# Fitting an antibody Fv to SdhE

The starting design is an antibody Fv set against a mostly helical face of the FAD assembly factor SdhE, from unclassified Alphaproteobacteria.

Target sequence: MIEEKIKKFRKIIIYRSTHTGTKESDLLFNKIIVENIEKLDFNELKELQSLFDHFSDSEIFSMIINNKYIESRIEKIFKKLNS

Starting design: VH: QVQLQESGPGLVAPSQSLSITCTVSGFSLTSYGVNWVRQPPGKGLEWLGMIYSGGSTSYNSALKSRLSISKDNSKSQVFLKMNSLHTDDTARYYCAREGHGVIAYWGQGTTVTVSS VL: DIVLTQSPASLSASVGETVTITCRASGNVDFLLAWYQQKQGKSPQLLVYYDFLLADGVPSRFSGSGSGTQYSLKINSLQPDDFGSYYCQHFYDGYTFGGGTKLEIK

A model of the two together, with the target as the first chain:
């Protein structure tokens, strides 16, 4: 079911956002990602999960802090998370 | 391209210590941790421990008293030390890049034989 | 410590068959479970992670499923290259591998 998959992708992203290995990244990811996770649709969740698969927590932290993303689709996701 | 390669002593006597070096490329040890896993001949995989990107460590509780994992970020090297070797520590030893529990990138492994 | 028990320990099957390998955890591992394939003389390769996600390059005839303490790896339409050993691994609280399942050609 697509609803079950949405819940699983949210759990994966929350897990990654809260197990970064630094307090600063945990705090930032909690504020930007975890607190706003319900704003994302299924395709956006899949894209964000893929980002965590291909980039380290420190690289993603740097993307957020510098407001510089690897592509426009990711930038739109983070704009939505910050809205 | 992510690569890991183990280098170890091959043959070690019982009661001695084992030292294995994992040399990594294609990623920074300040960004990713590294796991150690072993496999005795004809047996399954056994997780030994890991070192996180920040330098903290976690160990298999059954082996913790004999294990030490450290690294040198500037040399891209991770080190495994195991004390008080037994013959049943004979195994192929792997290092593998940490992915928050998911282990996608493995070295080819190095065989260590513990024998008198 | 959470222990993973795989079953069966070994099985024989023919090319074209569908097989299912199970992994039972002694405590809830939630979705934090992965499956690995190891061919003779090679390093393990990640097949499935977070219970159901296929690793890059893994064909869709592999699938993972489960919840809580019960997990399965299903291989549809076995190919000659699929024979080898399979391991589950949890990363819920510490890391542990299952004992393995050896899949042999019949």
């Amino acid at each position: 079911m697509i609803e079950e998959k949405i819940k699983k992708f949210r759990k994966i992203i929350i897990y990654r956002s809260t197990h970064t290995g630094t307090k600063e990244s945990d705090l930032l990811f909690n504020k930007i990602i975890v607190e706003n996770i319900e704003k994302l649709d299924f395709n956006e969740l899949k894209e964000l999960q893929s980002l965590f698969d291909h980039f380290s927590d420190s690289e993603i932290f740097s993307m957020i802090i510098n407001n510089k993303y690897i592509e426009s689709r990711i930038e739109k996701i983070f704009k939505k998370l910050n809205s | 391209q992510v690569q890991l390669q183990e280098s170890g002593p091959g043959l070690v006597a019982p009661s001695q210590s084992l030292s294995i070096t994992c040399t990594v490329s294609g990623f920074s040890l300040t960004s990713y941790g590294v796991n150690w896993v072993r496999q005795p001949p004809g047996k399954g995989l056994e997780w030994l421990g890991m070192i996180y990107s920040g330098g903290s460590t976690s160990y298999n509780s059954a082996l913790k008293s004999r294990l030490s994992i450290s690294k040198d970020n500037s040399k891209s090297q991770v080190f495994l030390k195991m004390n008080s070797l037994h013959t049943d520590d004979t195994a192929r030893y792997y290092c593998a890049r940490e992915g928050h529990g998911v282990i996608a990138y493995w070295g080819q492994g190095t065989t260590v034989t513990v024998s008198s | 410590d959470i222990v993973l028990t795989q079953s069966p320990a070994s099985l024989s099957a023919s090319v074209g068959e569908t097989v299912t390998i199970t992994c039972r955890a002694s405590g809830n591992v939630d979705f934090l479970l992965a499956w690995y394939q190891q061919k003779q003389g090679k390093s393990p390769q990640l097949l499935v992670y977070y219970d159901f996600l296929l690793a890059d390059g893994v064909p869709s005839r592999f699938s993972g499923s489960g919840s809580g303490t019960q997990y399965s790896l299903k291989i549809n339409s076995l190919q000659p290259d699929d024979f080898g050993s399979y391991y589950c691994q949890h990363f819920y609280d510490g890391y542990t591998f299952g004992g393995g399942t050896k899949l042999e050609i019949k």

Every structure and change in binding described here is predicted rather than measured. Numbering runs sequentially along each chain.

Light-chain Phe31, Leu32, Tyr50, Phe52, Leu53 and Phe91 cover a hydrophobic patch formed by target Phe9, Ile12 and Tyr15. Around it, light-chain Asp30 and Asp51 form salt bridges with target Lys11 and Lys8, and light-chain Tyr49 hydrogen-bonds to target Asp53. Heavy-chain His100 hydrogen-bonds to target Tyr15, Arg16, His19 and Asp57, while heavy-chain Tyr32 rests on target Ser56.

Each candidate is compared with the baseline, the best design so far.

## Light-chain L32S/D51T

Q: What do small polar side chains do in CDR-L1 and CDR-L2?

A: Predicted affinity decreases sharply. The mutations remove a leucine lying against target Tyr15 and the charge paired with target Lys8. The candidate cannot be placed reliably, so its contacts are unknown.

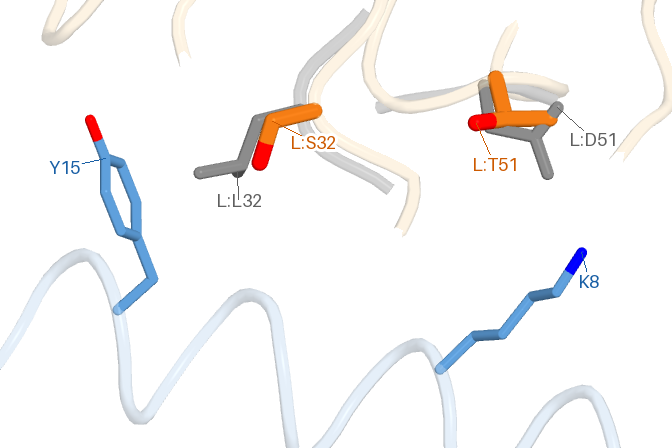
Light-chain L32S/D51T laid onto the earlier pose, with old side chains gray, new ones orange, and target Lys8 and Tyr15 blue. In every panel, a dashed line is a polar contact in that particular model; the text follows the consensus of the predictions, so the two can differ.

## Heavy-chain S53I and light-chain D51E

Q: How does a CDR-H2 isoleucine fare alongside a longer CDR-L2 acid?

A: The pair is predicted to improve binding and becomes the baseline. Glutamate keeps the salt bridge to target Lys8, and isoleucine grazes target Thr22, whereas serine had no steady contact. The longer acid may reach its partner more comfortably, but either mutation could be responsible.

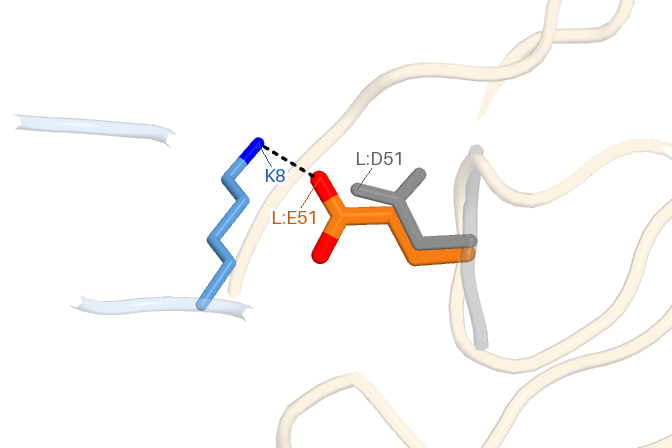
Light-chain D51E beside target Lys8.

## Light-chain Y49R/F52Y

Q: What follows from a framework arginine and an extra hydroxyl in CDR-L2?

A: They are predicted to impair binding greatly. Arginine trades tyrosine's hydrogen bond and packing with target Asp53 for a salt bridge, while the new tyrosine loses target Phe9. Heavy-chain His100 also loses its backbone hydrogen bond to target Tyr15. The charge pair apparently cannot repay these losses.

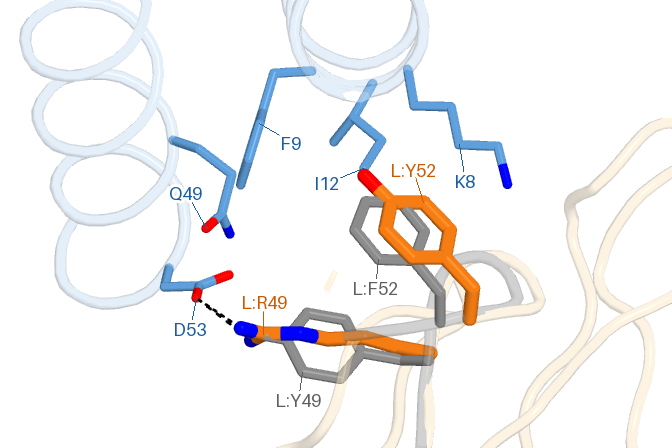
Light-chain Y49R/F52Y with target Lys8, Phe9, Ile12 and Asp53.

## Heavy-chain S31Y/H100Y and light-chain F52P

Q: What if two tyrosines and a proline enter the loops?

A: Predicted affinity decreases steeply, and no dependable pose emerges. The serine only skimmed the target, so likelier causes are replacing the hydrogen-bonding CDR-H3 histidine or the ring covering target Phe9 and Ile12. Proline may also distort CDR-L2.

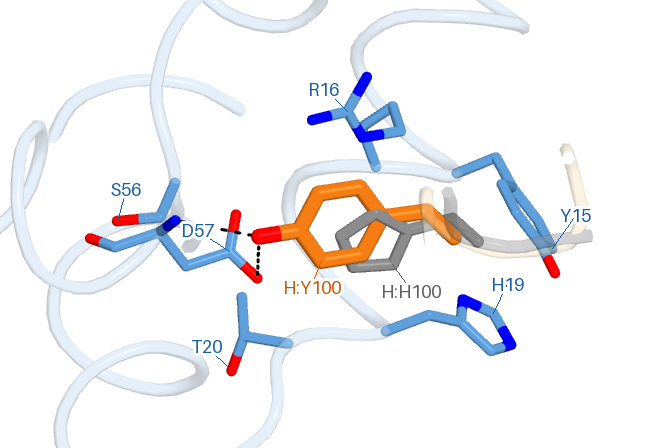
Heavy-chain H100Y among target Tyr15, Arg16, His19 and Asp57.

## Light-chain D30E/F52E

Q: How do two glutamates fare near the target's lysines?

A: This candidate is predicted to impair binding. Light-chain Glu52 gains a salt bridge to target Lys8 but gives up the ring's packing against Lys8, Phe9 and Ile12. Light-chain Glu30 loses the bridge to target Lys11, although its charge is unchanged.

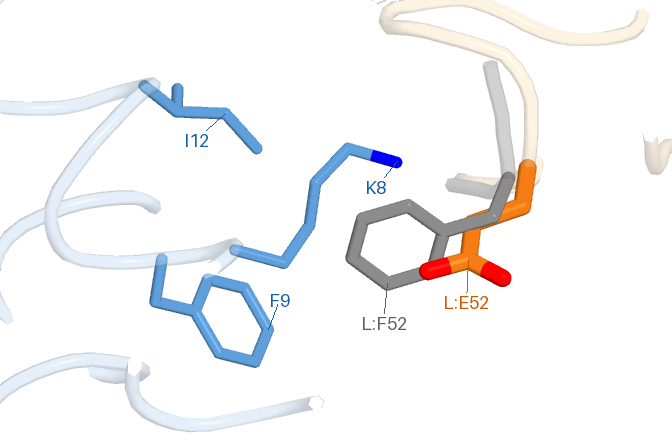
Light-chain F52E with target Lys8, Phe9 and Ile12.

## Heavy-chain E98D/G99N

Q: What comes of changing two CDR-H3 residues that lack steady target contacts?

A: Predicted affinity increases, and both mutations join the baseline. Asparagine supplies an amide where glycine had no side chain, and it hydrogen-bonds to target Arg16. That bond plausibly helps, though the aspartate, still without a steady contact, might influence the loop's shape.

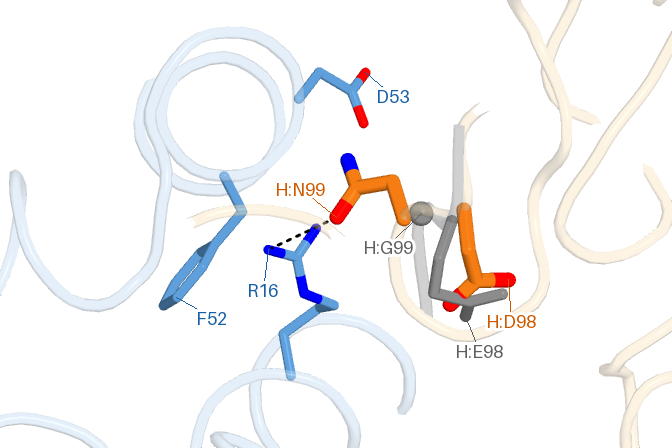
Heavy-chain E98D/G99N with target Arg16, Phe52 and Asp53.

## Light-chain Y49R/F52S/D56M

Q: What does the framework arginine do with serine and methionine in CDR-L2?

A: Together they are predicted to impair binding. Arginine again pairs with target Asp53, but serine only brushes target Lys8, and light-chain Leu53 loses target Phe9. Methionine, like the aspartate before it, hardly reaches target His54. Reduced hydrophobic coverage is a likely cost.

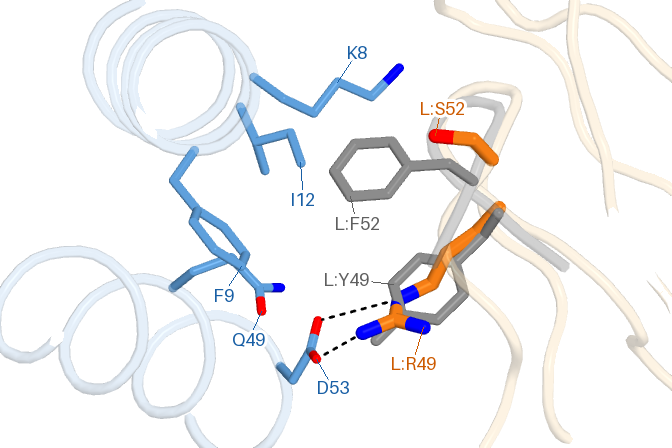
Light-chain Y49R/F52S with target Lys8, Phe9, Ile12 and Asp53.

## Heavy-chain H100F and light-chain Y50I

Q: What happens when two polar rings give way to nonpolar side chains?

A: Predicted affinity decreases greatly, and the pose shifts. Isoleucine still meets target Ile12 and Tyr15. Phenylalanine keeps the backbone bond to target Tyr15 but, lacking histidine's ring nitrogens, loses those to Arg16, His19 and Asp57. Heavy-chain Tyr32 and Asn99 also let go of target Ser56 and Arg16.

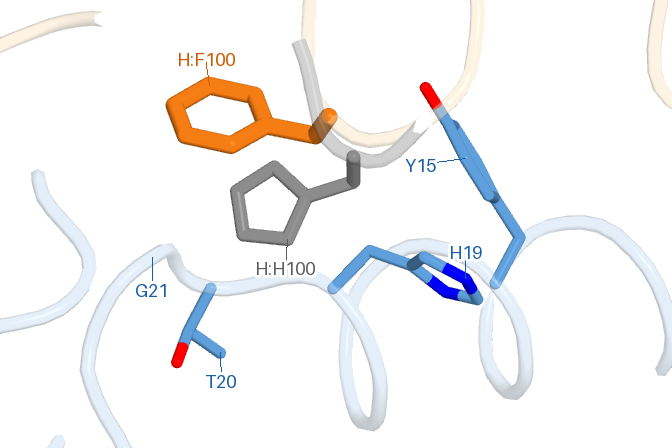
Heavy-chain H100F near target Tyr15, His19 and Thr20, with the old binder laid onto the new pose.

## Heavy-chain Y32N and light-chain L32Y/Y49W

Q: How does less bulk in CDR-H1 combine with more in the light chain?

A: The combination is predicted to impair binding severely, leaving no trustworthy pose. It replaces residues that fit against target Ser56, Tyr15 and Asp53. Lost packing or crowding by the larger rings could each contribute.

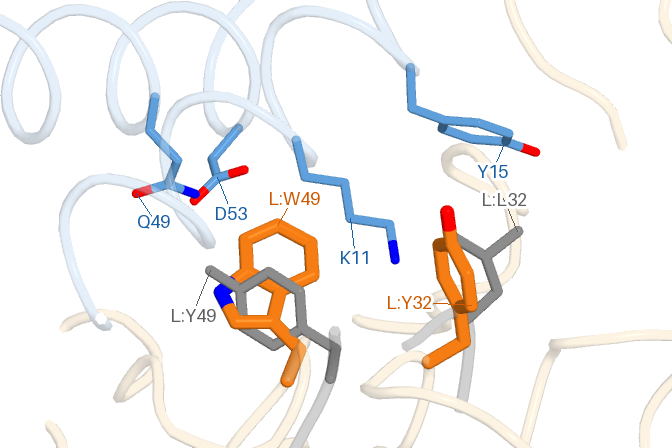
Light-chain L32Y/Y49W with target Lys11, Tyr15, Gln49 and Asp53.

## Heavy-chain I53L and light-chain L32A

Q: What results from reshaping one aliphatic side chain and trimming another?

A: Predicted affinity decreases. The CDR-H2 leucine stays at the fringe near target Thr20, while the CDR-L1 alanine loses target Tyr15. Heavy-chain His100 also parts from that tyrosine, and heavy-chain Asn99 loses its bond to target Arg16, suggesting that the disturbance spreads across the interface.

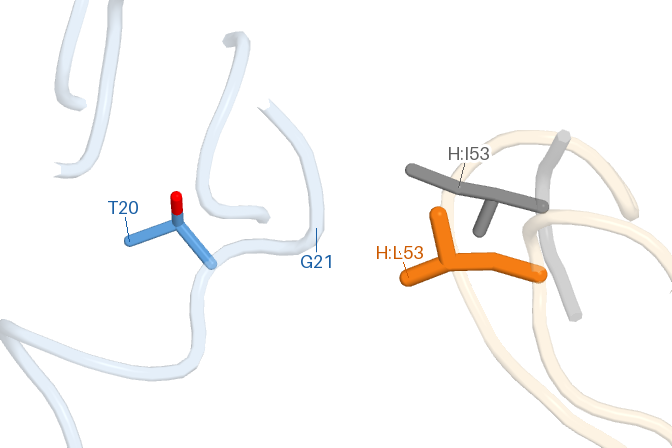
Heavy-chain I53L beside target Thr20 and Gly21.

## Heavy-chain N99F and light-chain F31A

Q: What if CDR-H3 gains a ring while CDR-L1 gives one up?

A: The exchange is predicted to impair binding strongly. The new phenylalanine lies against target Arg16, Phe52, Asp53 and Ser56 but lacks asparagine's hydrogen bond. Alanine abandons target Lys11, Ile12 and Tyr15, and heavy-chain Tyr32 loses target Ser56. The added packing seems insufficient compensation.

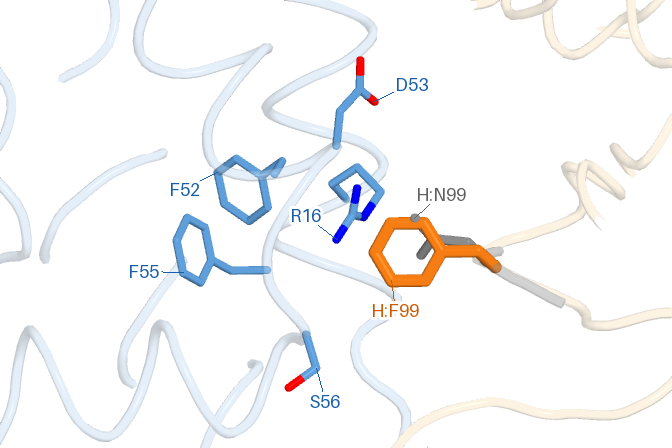
Heavy-chain N99F among target Arg16, Phe52, Asp53 and Ser56.

## Light-chain L32Q/F91R

Q: How does target Tyr15 respond to polar neighbours?

A: A large decrease in predicted affinity follows. The CDR-L3 arginine hydrogen-bonds to the tyrosine, but glutamine only grazes it where leucine packed. Heavy-chain Asn99 and His100 lose their bonds to target Arg16 and Tyr15, respectively. Nonpolar cover may matter more here than an added hydrogen bond.

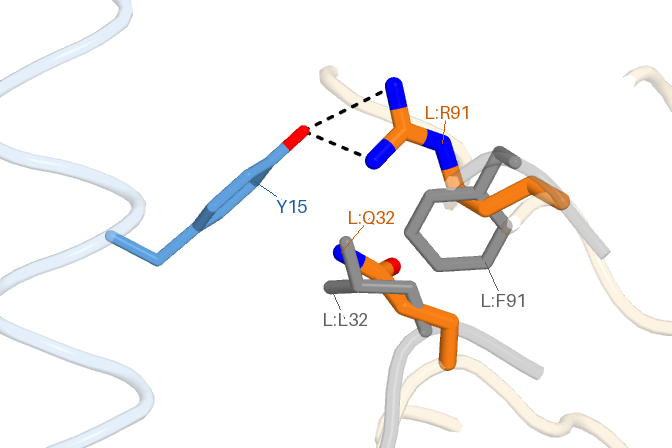
Light-chain L32Q/F91R around target Tyr15.

## Heavy-chain Y32N and light-chain Y50I

Q: What do smaller residues do in place of two interface tyrosines?

A: They are predicted to impair binding greatly, and the pose becomes uncertain. The heavy-chain tyrosine held target Ser56, and the light-chain one covered target Ile12 and Tyr15. Both rings may matter, but neither mutation is tested alone.

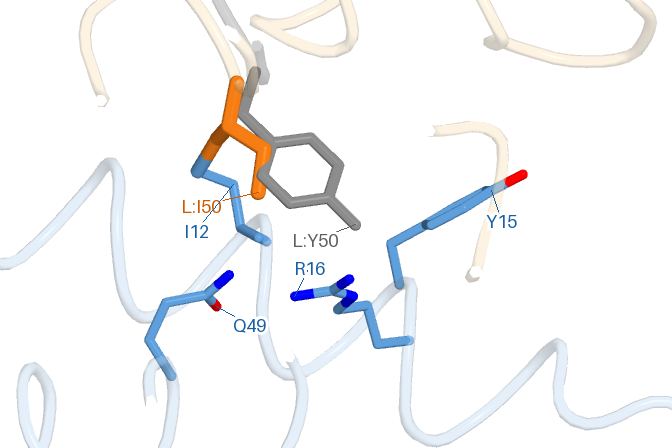
Light-chain Y50I with target Ile12, Tyr15, Arg16 and Gln49.

## Heavy-chain Y52S/I53V and light-chain G94R

Q: What is the effect of peripheral mutations in CDR-H2 and CDR-L3?

A: Predicted affinity increases, making this the baseline. None of the new residues steadily touches the target. The isoleucine's faint contact with target Thr20 disappears, as does heavy-chain His100's packing against target Tyr15. The contacts do not explain the gain.

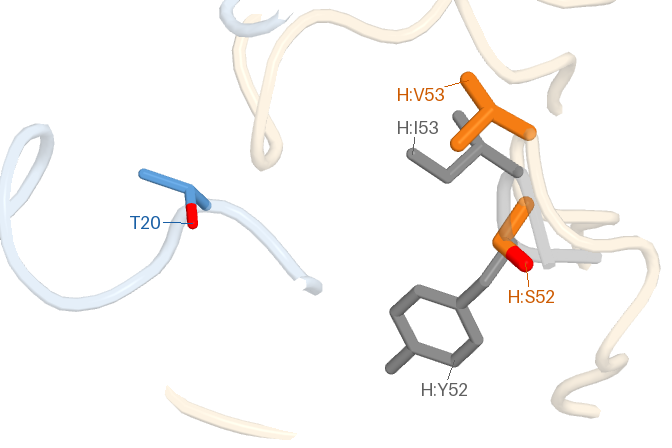
Heavy-chain Y52S/I53V near target Thr20.

## Heavy-chain S31L and light-chain D30E/L53F

Q: How do larger side chains fare in CDR-H1, CDR-L1 and CDR-L2?

A: This set is predicted to impair binding sharply. Leucine gains packing against target Ser56 and Glu59, and phenylalanine keeps its predecessor's partners, but glutamate again loses target Lys11. Light-chain Tyr50 and Phe52 slip off target Tyr15 and Phe9, perhaps through crowding, and heavy-chain Asn99 loses its bond to target Arg16.

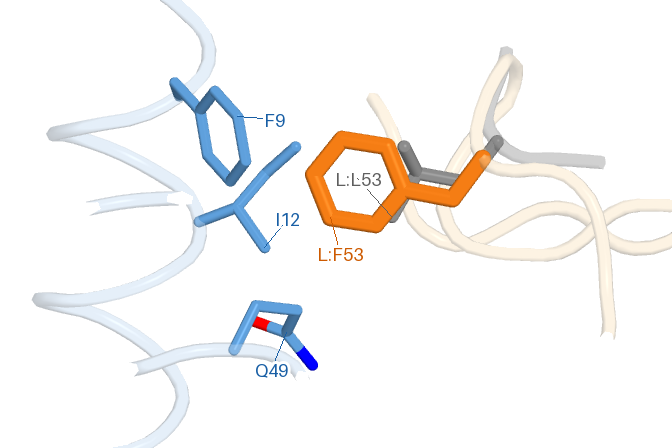
Light-chain L53F with target Phe9, Ile12 and Gln49.

## Light-chain L32F/F52L/L53Y

Q: What if rings and leucines trade places over the hydrophobic patch?

A: Predicted affinity decreases steeply. The new rings retain the leucines' partners, but light-chain Leu52 misses target Ile12, and light-chain Tyr50 loses target Tyr15. Shape appears to count as well as hydrophobicity.

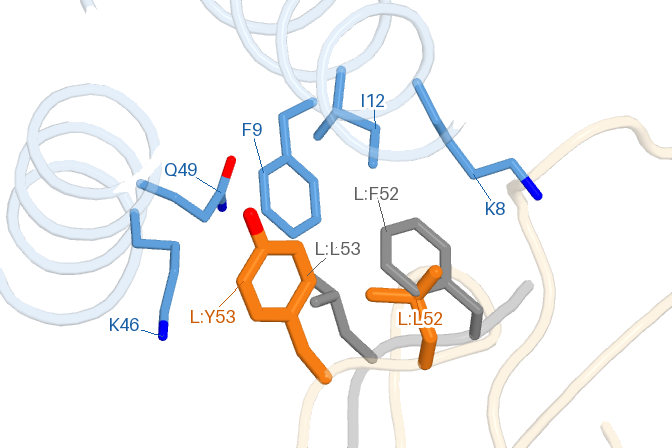
Light-chain F52L/L53Y with target Lys8, Phe9, Ile12 and Gln49.

## The final design and what SdhE wants

The best design carries heavy-chain Y52S/S53V/E98D/G99N and light-chain D51E/G94R. Its predicted affinity is far higher than the starting design's, and its interface is modelled with confidence.

Final design: VH: QVQLQESGPGLVAPSQSLSITCTVSGFSLTSYGVNWVRQPPGKGLEWLGMISVGGSTSYNSALKSRLSISKDNSKSQVFLKMNSLHTDDTARYYCARDNHGVIAYWGQGTTVTVSS VL: DIVLTQSPASLSASVGETVTITCRASGNVDFLLAWYQQKQGKSPQLLVYYEFLLADGVPSRFSGSGSGTQYSLKINSLQPDDFGSYYCQHFYDRYTFGGGTKLEIK

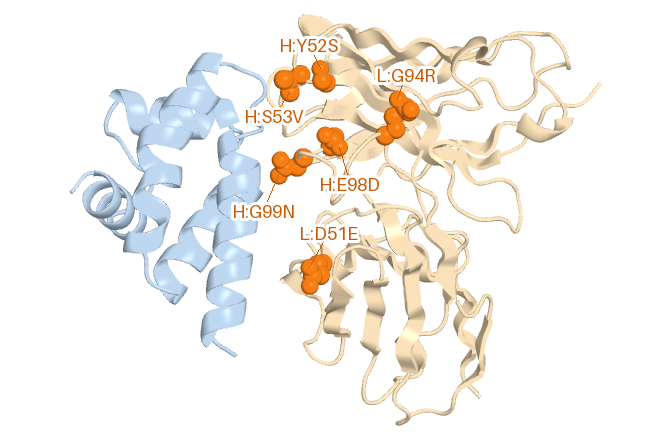
The final complex, with the target pale blue, the binder pale orange and side chains that differ from the start as orange spheres.

The predictions favor closely fitted hydrophobic cover for target Phe9, Ile12 and Tyr15: rings at light-chain Phe31, Tyr50 and Phe52, and leucines at light-chain positions 32 and 53. At the rim, they favor short light-chain Asp30 for target Lys11, an acid such as light-chain Glu51 for target Lys8, and light-chain Tyr49 for target Asp53.

From the heavy chain, they favor hydrogen-bonding side chains: His100 for target Arg16, His19 and Asp57, Asn99 for target Arg16, and Tyr32 for the backbone of target Ser56.

Because the mutations come in groups, each preference is an inference. Overall, the predictions favor refining the edges, and they disfavor resizing the hydrophobic core, trading its packing for charge pairs, or replacing the CDR-H3 hydrogen bonds with nonpolar bulk.